# Antibody substitutions against a bacterial TPR repeats containing protein

The target is a TPR repeats containing protein from Bacteria: MLVKLSFAELMLTARPGDKNICRKIVRLTKGIENKKPVHAALLIYKARAMRGLGILYAARETLAGALRRRKALTEELIRTLRYERVLVYEELGKPKRARSELEKLCAEDPEYKDVAARLGL

The starting Fv, with heavy chain (HC) and light chain (LC) each numbered sequentially: VH: EVQLVQSGAEVKKPGESLKISCKGSGYSFTNRSVSWVRQMPGKGLEWMGFIDLNDGDPNYAPSFQGQVTISADKSISTAYLQWSSLKASDTAMYYCARPPVVSKKSKKGSWGQGTLVTVSS VL: DIQMTQSPSSLSASVGDRVTITCRASQSVINVLAWYQQKPGKAPKLLIYAASILRSGVPSRFSGSGSGTDFTLTISSLQPEDFATYYCQQRFLPPLTFGQGTKVEIK

Co-folded model of the target and the binder:
């Protein structure tokens, strides 16, 4: 799992938005069960690759699955998954859902990433 | 606003049991995790594990699994670290710490003052 | 487990110097990294979280940068109160491992 995680990050960092890379990452992460924190981390990259391919409902379902089992996940990993879900909602054209998530993230930590800026604060 | 107050220093003999405490104040304690960190004399920081105060399920670093018990009492906002049989090698400073978690008021990354545990014949 | 390696393990510097401490993760932790300062006999204090965000009340001479595997803590102009041991910690995947520490001493 850690080898897959390192590979996915390296490839998406080197060629963000490359559809061939995105397809490879989705294939690499096929059938991942959400049983351990490393699985939830891999699902971040799966969802990013799905977003890069424009398969946004699959990305949303992937992130929902990762957030369903929060046992042993750090607060920071949970926030990362929730932030990725904001990006998916924005691209799905669901600005009310995106804003609702952003408001919760900002209430928890106004300094987290760009959440305040995205709210116009 | 969130303060972590740890129980006092302990002097123990090998084979004795011990339970030390970390009491939090503020409403955010019961909805977030608490970590325990060991620092052996003259050494660096070692993450021992955390407990999610919502469900009471601890997660341990591999080297501490089976060596200590991490628990919590949500009703009094208190986390615990305990040994069933102390060893001389358990002599160390023990800290509790919260992650950077904010809701409506910001006090990030609070640490307790530490509990010195001395185990000697 | 994700290993965190700090460099250097110790350094000597004068007041006013620019100090740079690096932390390398054995695999990506995205930006989920914290920096702590610890003075002798005291609990550690959070300086920086999410790689680059200063905790409220931390002097602006402290800064953090990096993502993925390579991270840097910088003190732009070292002050007498900055002589301490500094730790990085990844908070991405349990175990939430610390670096071995970097002791900053006065020259």
């Amino acid at each position: 799992m850690l080898v897959k995680l390192s590979f996915a990050e390296l490839m998406l960092t080197a060629r963000p938005g490359d559809k061939n890379i995105c397809r490879k990452i989705v294939r690499l992460t096929k059938g991942i069960e959400n049983k351990k924190p490393v699985h939830a981390a891999l699902l971040i990259y799966k969802a990013r690759a799905m977003r890069g391919l424009g398969i946004l409902y699959a990305a949303r379902e992937t992130l929902a699955g990762a957030l369903r089992r929060r046992k042993a996940l750090t607060e920071e990993l949970i926030r990362t998954l929730r932030y990725e879900r904001v990006l998916v909602y924005e691209e799905l054209g669901k600005p009310k859902r995106a804003r609702s998530e952003l408001e919760k993230l900002c209430a928890e930590d106004p300094e987290y990433k760009d959440v305040a800026a995205r709210l116009g604060l | 606003e969130v303060q972590l107050v740890q129980s006092g220093a302990e002097v123990k003999k090998p084979g004795e049991s011990l339970k030390i405490s970390c009491k939090g104040s503020g409403y955010s304690f019961t909805n977030r995790s608490v970590s325990w960190v060991r620092q052996m004399p003259g050494k660096g920081l070692e993450w021992m594990g955390f407990i999610d105060l919502n469900d009471g399920d601890p997660n341990y670093a591999p080297s501490f699994q089976g060596q200590v018990t991490i628990s919590a009492d949500k009703s009094i906002s208190t986390a615990y670290l305990q040994w069933s049989s102390l060893k001389a090698s358990d002599t160390a400073m023990y800290y509790c710490a919260r992650p950077p978690v904010v809701s409506k008021k910001s006090k990030k990354g609070s640490w307790g003052q530490g509990t010195l545990v001395t185990v000697s014949s | 487990d994700i290993q965190m390696t700090q460099s250097p393990s110790s350094l000597s510097a004068s007041v006013g110097d620019r100090v740079t401490i690096t932390c390398r993760a054995s695999q990506s932790v995205i930006n989920v990294l914290a920096w702590y300062q610890q003075k002798p006999g005291k609990a550690p204090k959070l300086l920086i979280y999410a790689a680059s965000i200063l905790r409220s009340g931390v002097p602006s001479r402290f800064s953090g940068s990096g993502s993925g595997t390579d991270f840097t803590l910088t003190i732009s102009s070292l002050q007498p109160e900055d002589f301490a041991t500094y730790y990085c910690q990844q908070r991405f995947l349990p175990p939430l491992t610390f670096g071995q520490g970097t002791k900053v001493e006065i020259k």

All structures and outcomes here are computed predictions, untested by experiment.

## Design 1: LC L93->V

With LC L93->V in CDR-L3, computed binding goes down sharply. The original leucine rests against target P37 and V38, a hydrophobic patch on a helix. Valine is shorter and branches next to the backbone, so it may fit this spot poorly. However, the variant yields no reliable model of the complex, and contacts cannot explain the loss. The starting Fv remains the incumbent.

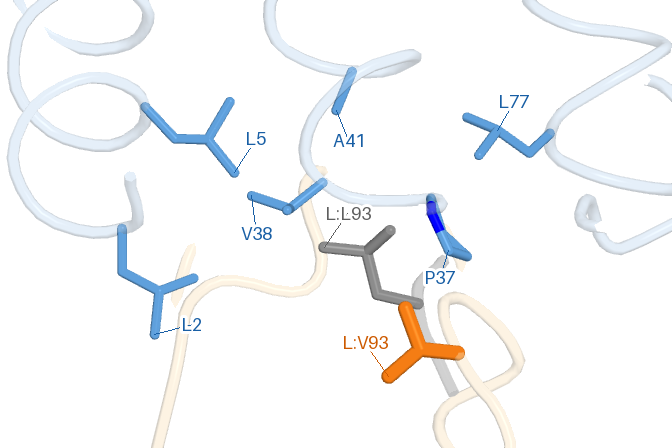
LC L93->V, with the old side chain in gray, the new one in orange, and target residues including P37, V38 and A41 in blue. Throughout, dashed lines are the polar contacts of just the one model drawn; only those that persist from model to model count as bonds in the text.

## Design 2: LC L93->S

Serine at the same position, LC L93->S, is predicted to strengthen binding. It keeps the contact with target P37 and gives up V38. Nearby, LC F92 now reaches both of those residues, LC S28 meets target L5, and LC I30 meets target A41. HC V101 also gains target E76, while HC F50 loses target A72 and LC P94 loses target P37.

Given the valine result, shortening the side chain is not enough. A small, unbranched residue may let its neighbors settle against the target. This design becomes the incumbent.

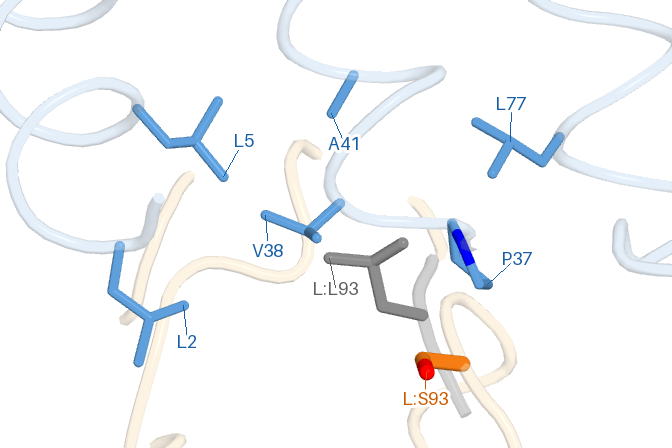
LC L93->S beside target P37 and V38, with L2, L5, A41 and L77 also drawn.

## Design 3: LC Q27->Y

Predicted affinity is lower with LC Q27->Y in CDR-L1. Tyrosine lies against target L2 just as glutamine does, so the larger ring finds no new partner. Hydrogen bonds appear elsewhere, between the backbones of HC K104 and target E108, and from the LC G68 backbone to target E9. These gains leave the decline unexplained, and glutamine stays.

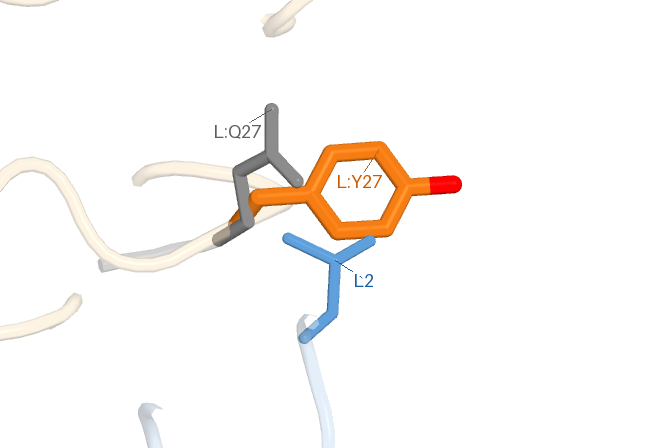
LC Q27->Y next to target L2.

## Design 4: LC F92->T

The calculation disfavors LC F92->T in CDR-L3. In the incumbent, phenylalanine spans a hydrophobic surface formed by target P37, V38, A41 and L77. Threonine reaches only L77.

Around it, LC S28 switches its hydrogen bond from target E9 to Y45, and LC I30 and P94 regain contacts with target Y45 and P37, respectively. These adjustments apparently cannot replace the ring's broad nonpolar coverage, so the incumbent is unchanged.

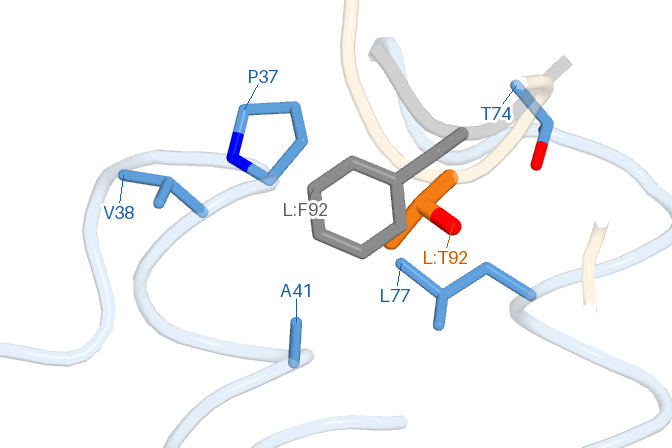
LC F92->T among target P37, V38, A41, T74 and L77.

## Design 5: LC R91->K

LC R91->K, also in CDR-L3, leaves computed binding about the same. Like arginine, lysine lies against target E76, forms a salt bridge with it, and hydrogen bonds through its backbone to target T74. Some contacts shift elsewhere: LC S56 gains a hydrogen bond to target E111, while HC V101 leaves target E76 and R79. Either positive side chain seems to serve here, and the incumbent keeps arginine.

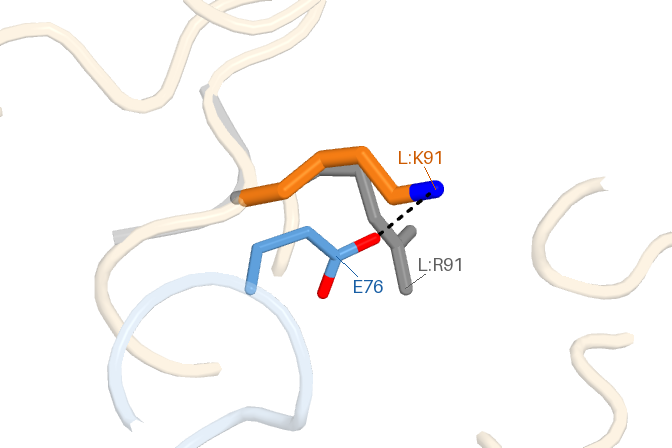
LC R91->K beside target E76.

## Design 6: HC V102->G

In CDR-H3, HC V102->G is computed to be favorable. The incumbent's valine has no consistent contact with the target, whereas glycine makes a backbone hydrogen bond to D109, in a target loop. The neighboring HC V101 loses its contacts with target E76 and R79.

Glycine has no side chain and can adopt backbone angles that other residues resist, which plausibly lets the main chain approach the aspartate. The new incumbent carries HC V102->G / LC L93->S.

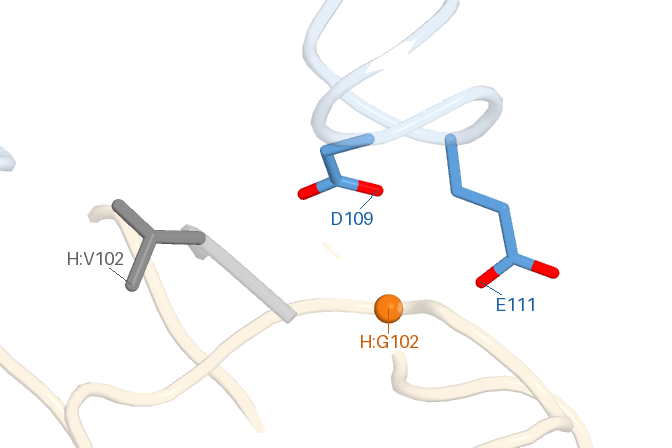
HC V102->G near target D109 and E111, with the old binder superimposed on the new pose.

## Design 7: HC G102->N

HC G102->N is predicted to weaken binding. The backbone hydrogen bond to target D109 disappears, and asparagine only grazes target E108 and D109. Although its amide can form hydrogen bonds, it supplies no replacement here, which suggests that the close approach of the backbone is what matters. Glycine is retained.

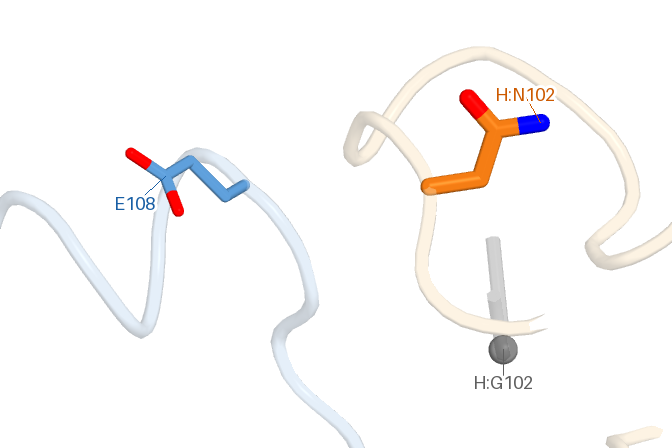
HC G102->N near target E108, with the old binder overlaid on the new pose.

## Design 8: HC S33->R

Computed binding goes up with HC S33->R in CDR-H1. Serine hydrogen bonds through its backbone to target E75. Arginine instead lies against E75 and donates hydrogen bonds to the backbone of target K71 and L73, where a helix gives way to a loop.

Backbone carbonyls at the end of a helix are often free to accept hydrogen bonds, and arginine's length and positive charge probably suit them well. This substitution joins the incumbent.

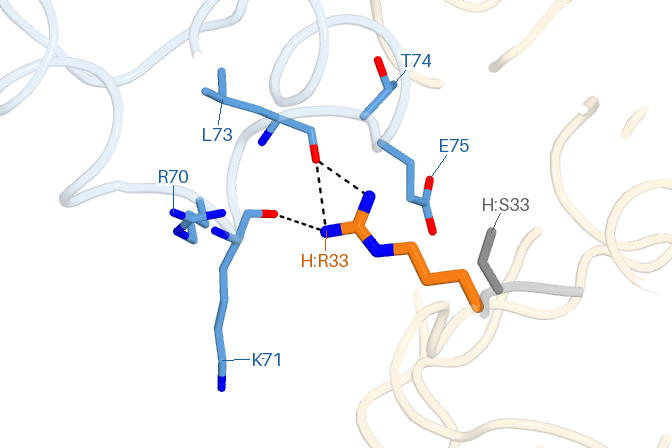
HC S33->R alongside target R70, K71, L73, T74 and E75.

## Design 9: HC P99->S

HC P99->S in CDR-H3 is disfavored by the calculation. Proline sits against target E75, while serine forms hydrogen bonds to both E75 and E76. HC V101 also regains target E76 and R79, but HC R33 loses its bond to the backbone of target K71.

New hydrogen bonds need not be a net gain, because polar groups must shed water to form them. Proline may also hold the loop in a useful shape. It stays in the incumbent.

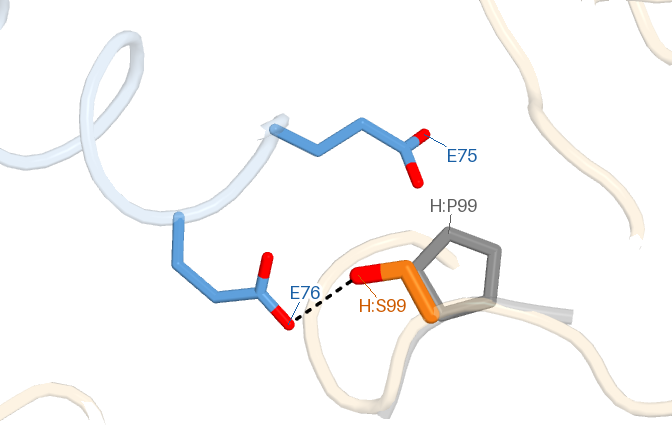
HC P99->S beside target E75 and E76.

## Design 10: HC G102->T

With HC G102->T, predicted affinity is lower than the incumbent's. Threonine merely brushes target R79 and E108, and the backbone hydrogen bond to target D109 is lost. HC V101 returns to target E76 and R79, and the LC S56 backbone bonds to target E111, evidently without compensating. Threonine branches like the original valine and may restrict the loop in the same way. The substitution is dropped.

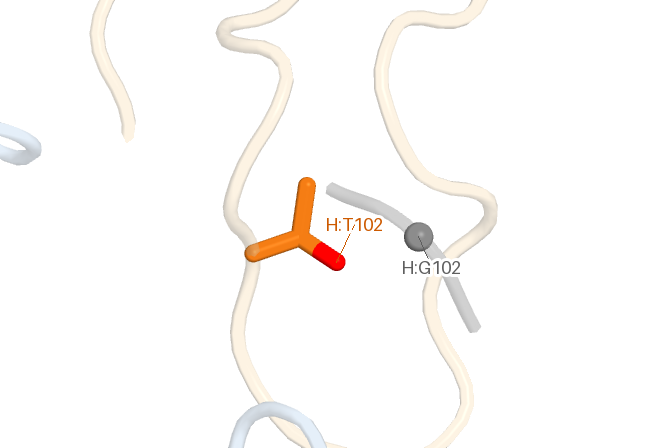
HC G102->T, with the old binder placed on the new pose and no target residue near enough to draw.

## Design 11: LC N31->D

Predicted affinity is essentially unchanged by LC N31->D in CDR-L1. Both asparagine and aspartate make only glancing contact with target K113. A negative charge near a lysine could form a salt bridge, but none appears, perhaps because the position is too peripheral. The incumbent keeps asparagine.

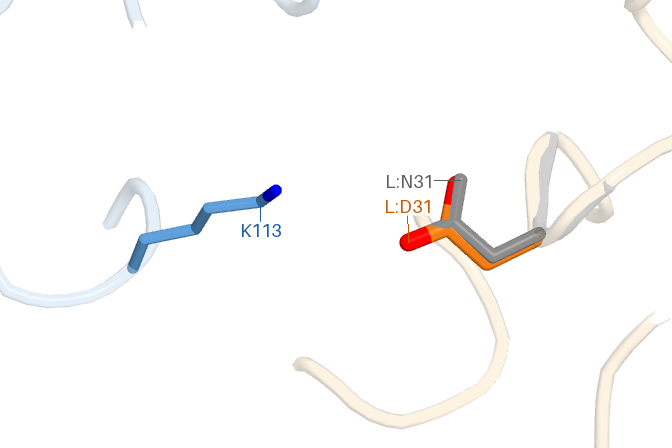
LC N31->D near target K113.

## Design 12: LC P94->E

LC P94->E in CDR-L3 is computed to be roughly neutral. In the incumbent, proline only skims target P37 and T74, and glutamate finds no lasting partner, so there seems to be little at stake locally. HC R33 loses its hydrogen bond to target K71 here too, which suggests that this loss alone does not explain design 9. The substitution is not carried forward.

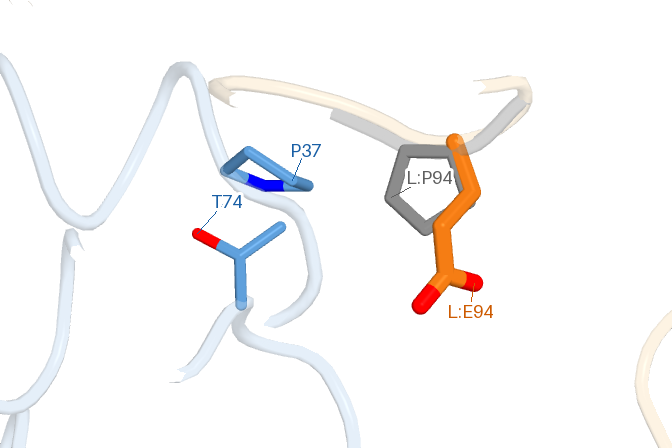
LC P94->E near target P37 and T74.

## Design 13: HC G102->F

Computed binding goes down with HC G102->F. Phenylalanine forfeits the backbone hydrogen bond to target D109 and makes only marginal contact with target R79. HC R32 also ends up near that arginine, where like charges may repel. Amide, branched and aromatic side chains all fare worse than glycine at this position, consistent with a need for room or backbone flexibility. The incumbent stands.

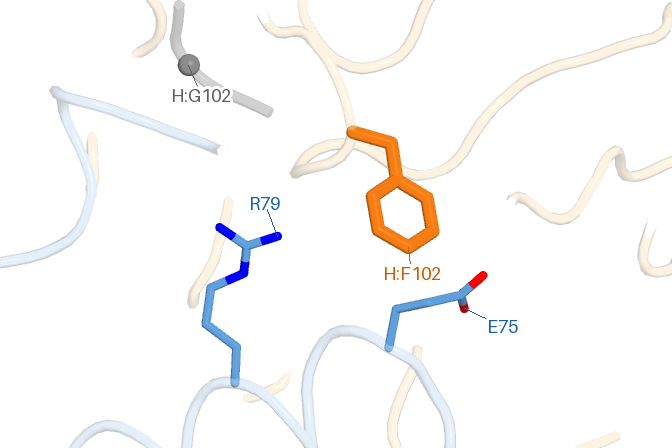
HC G102->F near target E75 and R79, with the old binder superimposed on the new pose.

## Design 14: LC L96->D

LC L96->D in CDR-L3 is computed to be strongly unfavorable. Leucine has only slight contact with target T74 and aspartate has no persistent contact, so the target contacts do not account for so large a drop. This position commonly lies where the heavy and light domains meet, and a charge there could disturb the support for the binding loops. Leucine is kept.

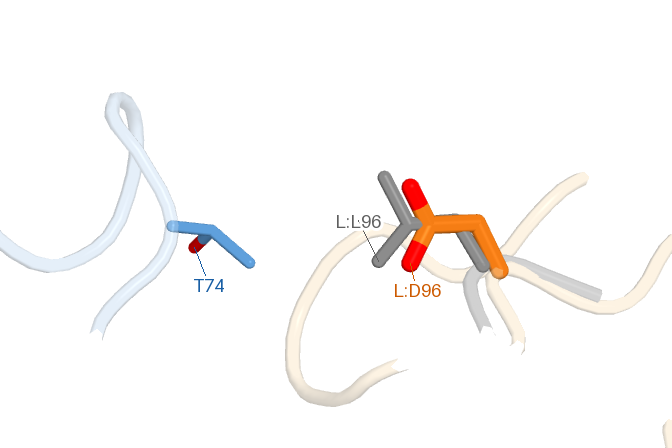
LC L96->D near target T74.

## The final design: HC S33->R / HC V102->G / LC L93->S

Design 8 is the best overall, with a confidently modelled interface and much higher predicted affinity than the starting Fv.

Its sequence is: VH: EVQLVQSGAEVKKPGESLKISCKGSGYSFTNRRVSWVRQMPGKGLEWMGFIDLNDGDPNYAPSFQGQVTISADKSISTAYLQWSSLKASDTAMYYCARPPVGSKKSKKGSWGQGTLVTVSS VL: DIQMTQSPSSLSASVGDRVTITCRASQSVINVLAWYQQKPGKAPKLLIYAASILRSGVPSRFSGSGSGTDFTLTISSLQPEDFATYYCQQRFSPPLTFGQGTKVEIK

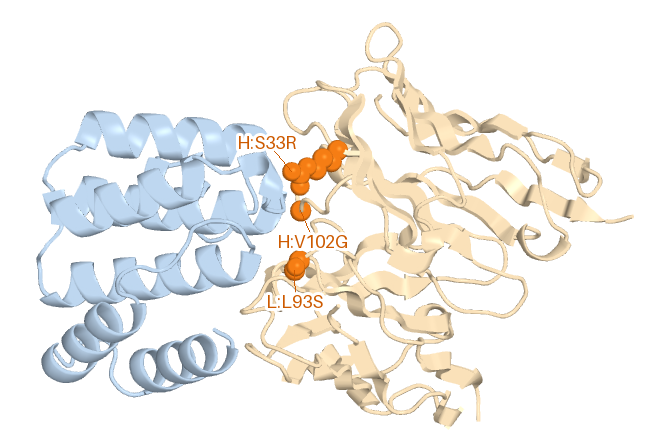
The final complex, with the target in pale blue, the binder in pale orange, and HC S33->R / HC V102->G / LC L93->S as orange spheres.

## What this target wants from a binder

At the hydrophobic surface of target P37, V38, A41 and L77, the predictions favor a large nonpolar ring at LC 92, with a small serine beside it at LC 93. Along target K71 to E76, they favor arginine at HC 33 to reach the backbone and proline at HC 99 against E75. Either arginine or lysine at LC 91 pairs with target E76. At target D109, they favor glycine at HC 102, whose backbone joins LC Y49 in hydrogen bonding to the aspartate.

The calculations argue most strongly against valine at LC 93 and aspartate at LC 96. They also disfavor threonine at LC 92, tyrosine at LC 27, serine at HC 99 and every side chain tried at HC 102. Adding a negative charge at LC 31 or LC 94, on the fringe of the interface, brings no predicted benefit.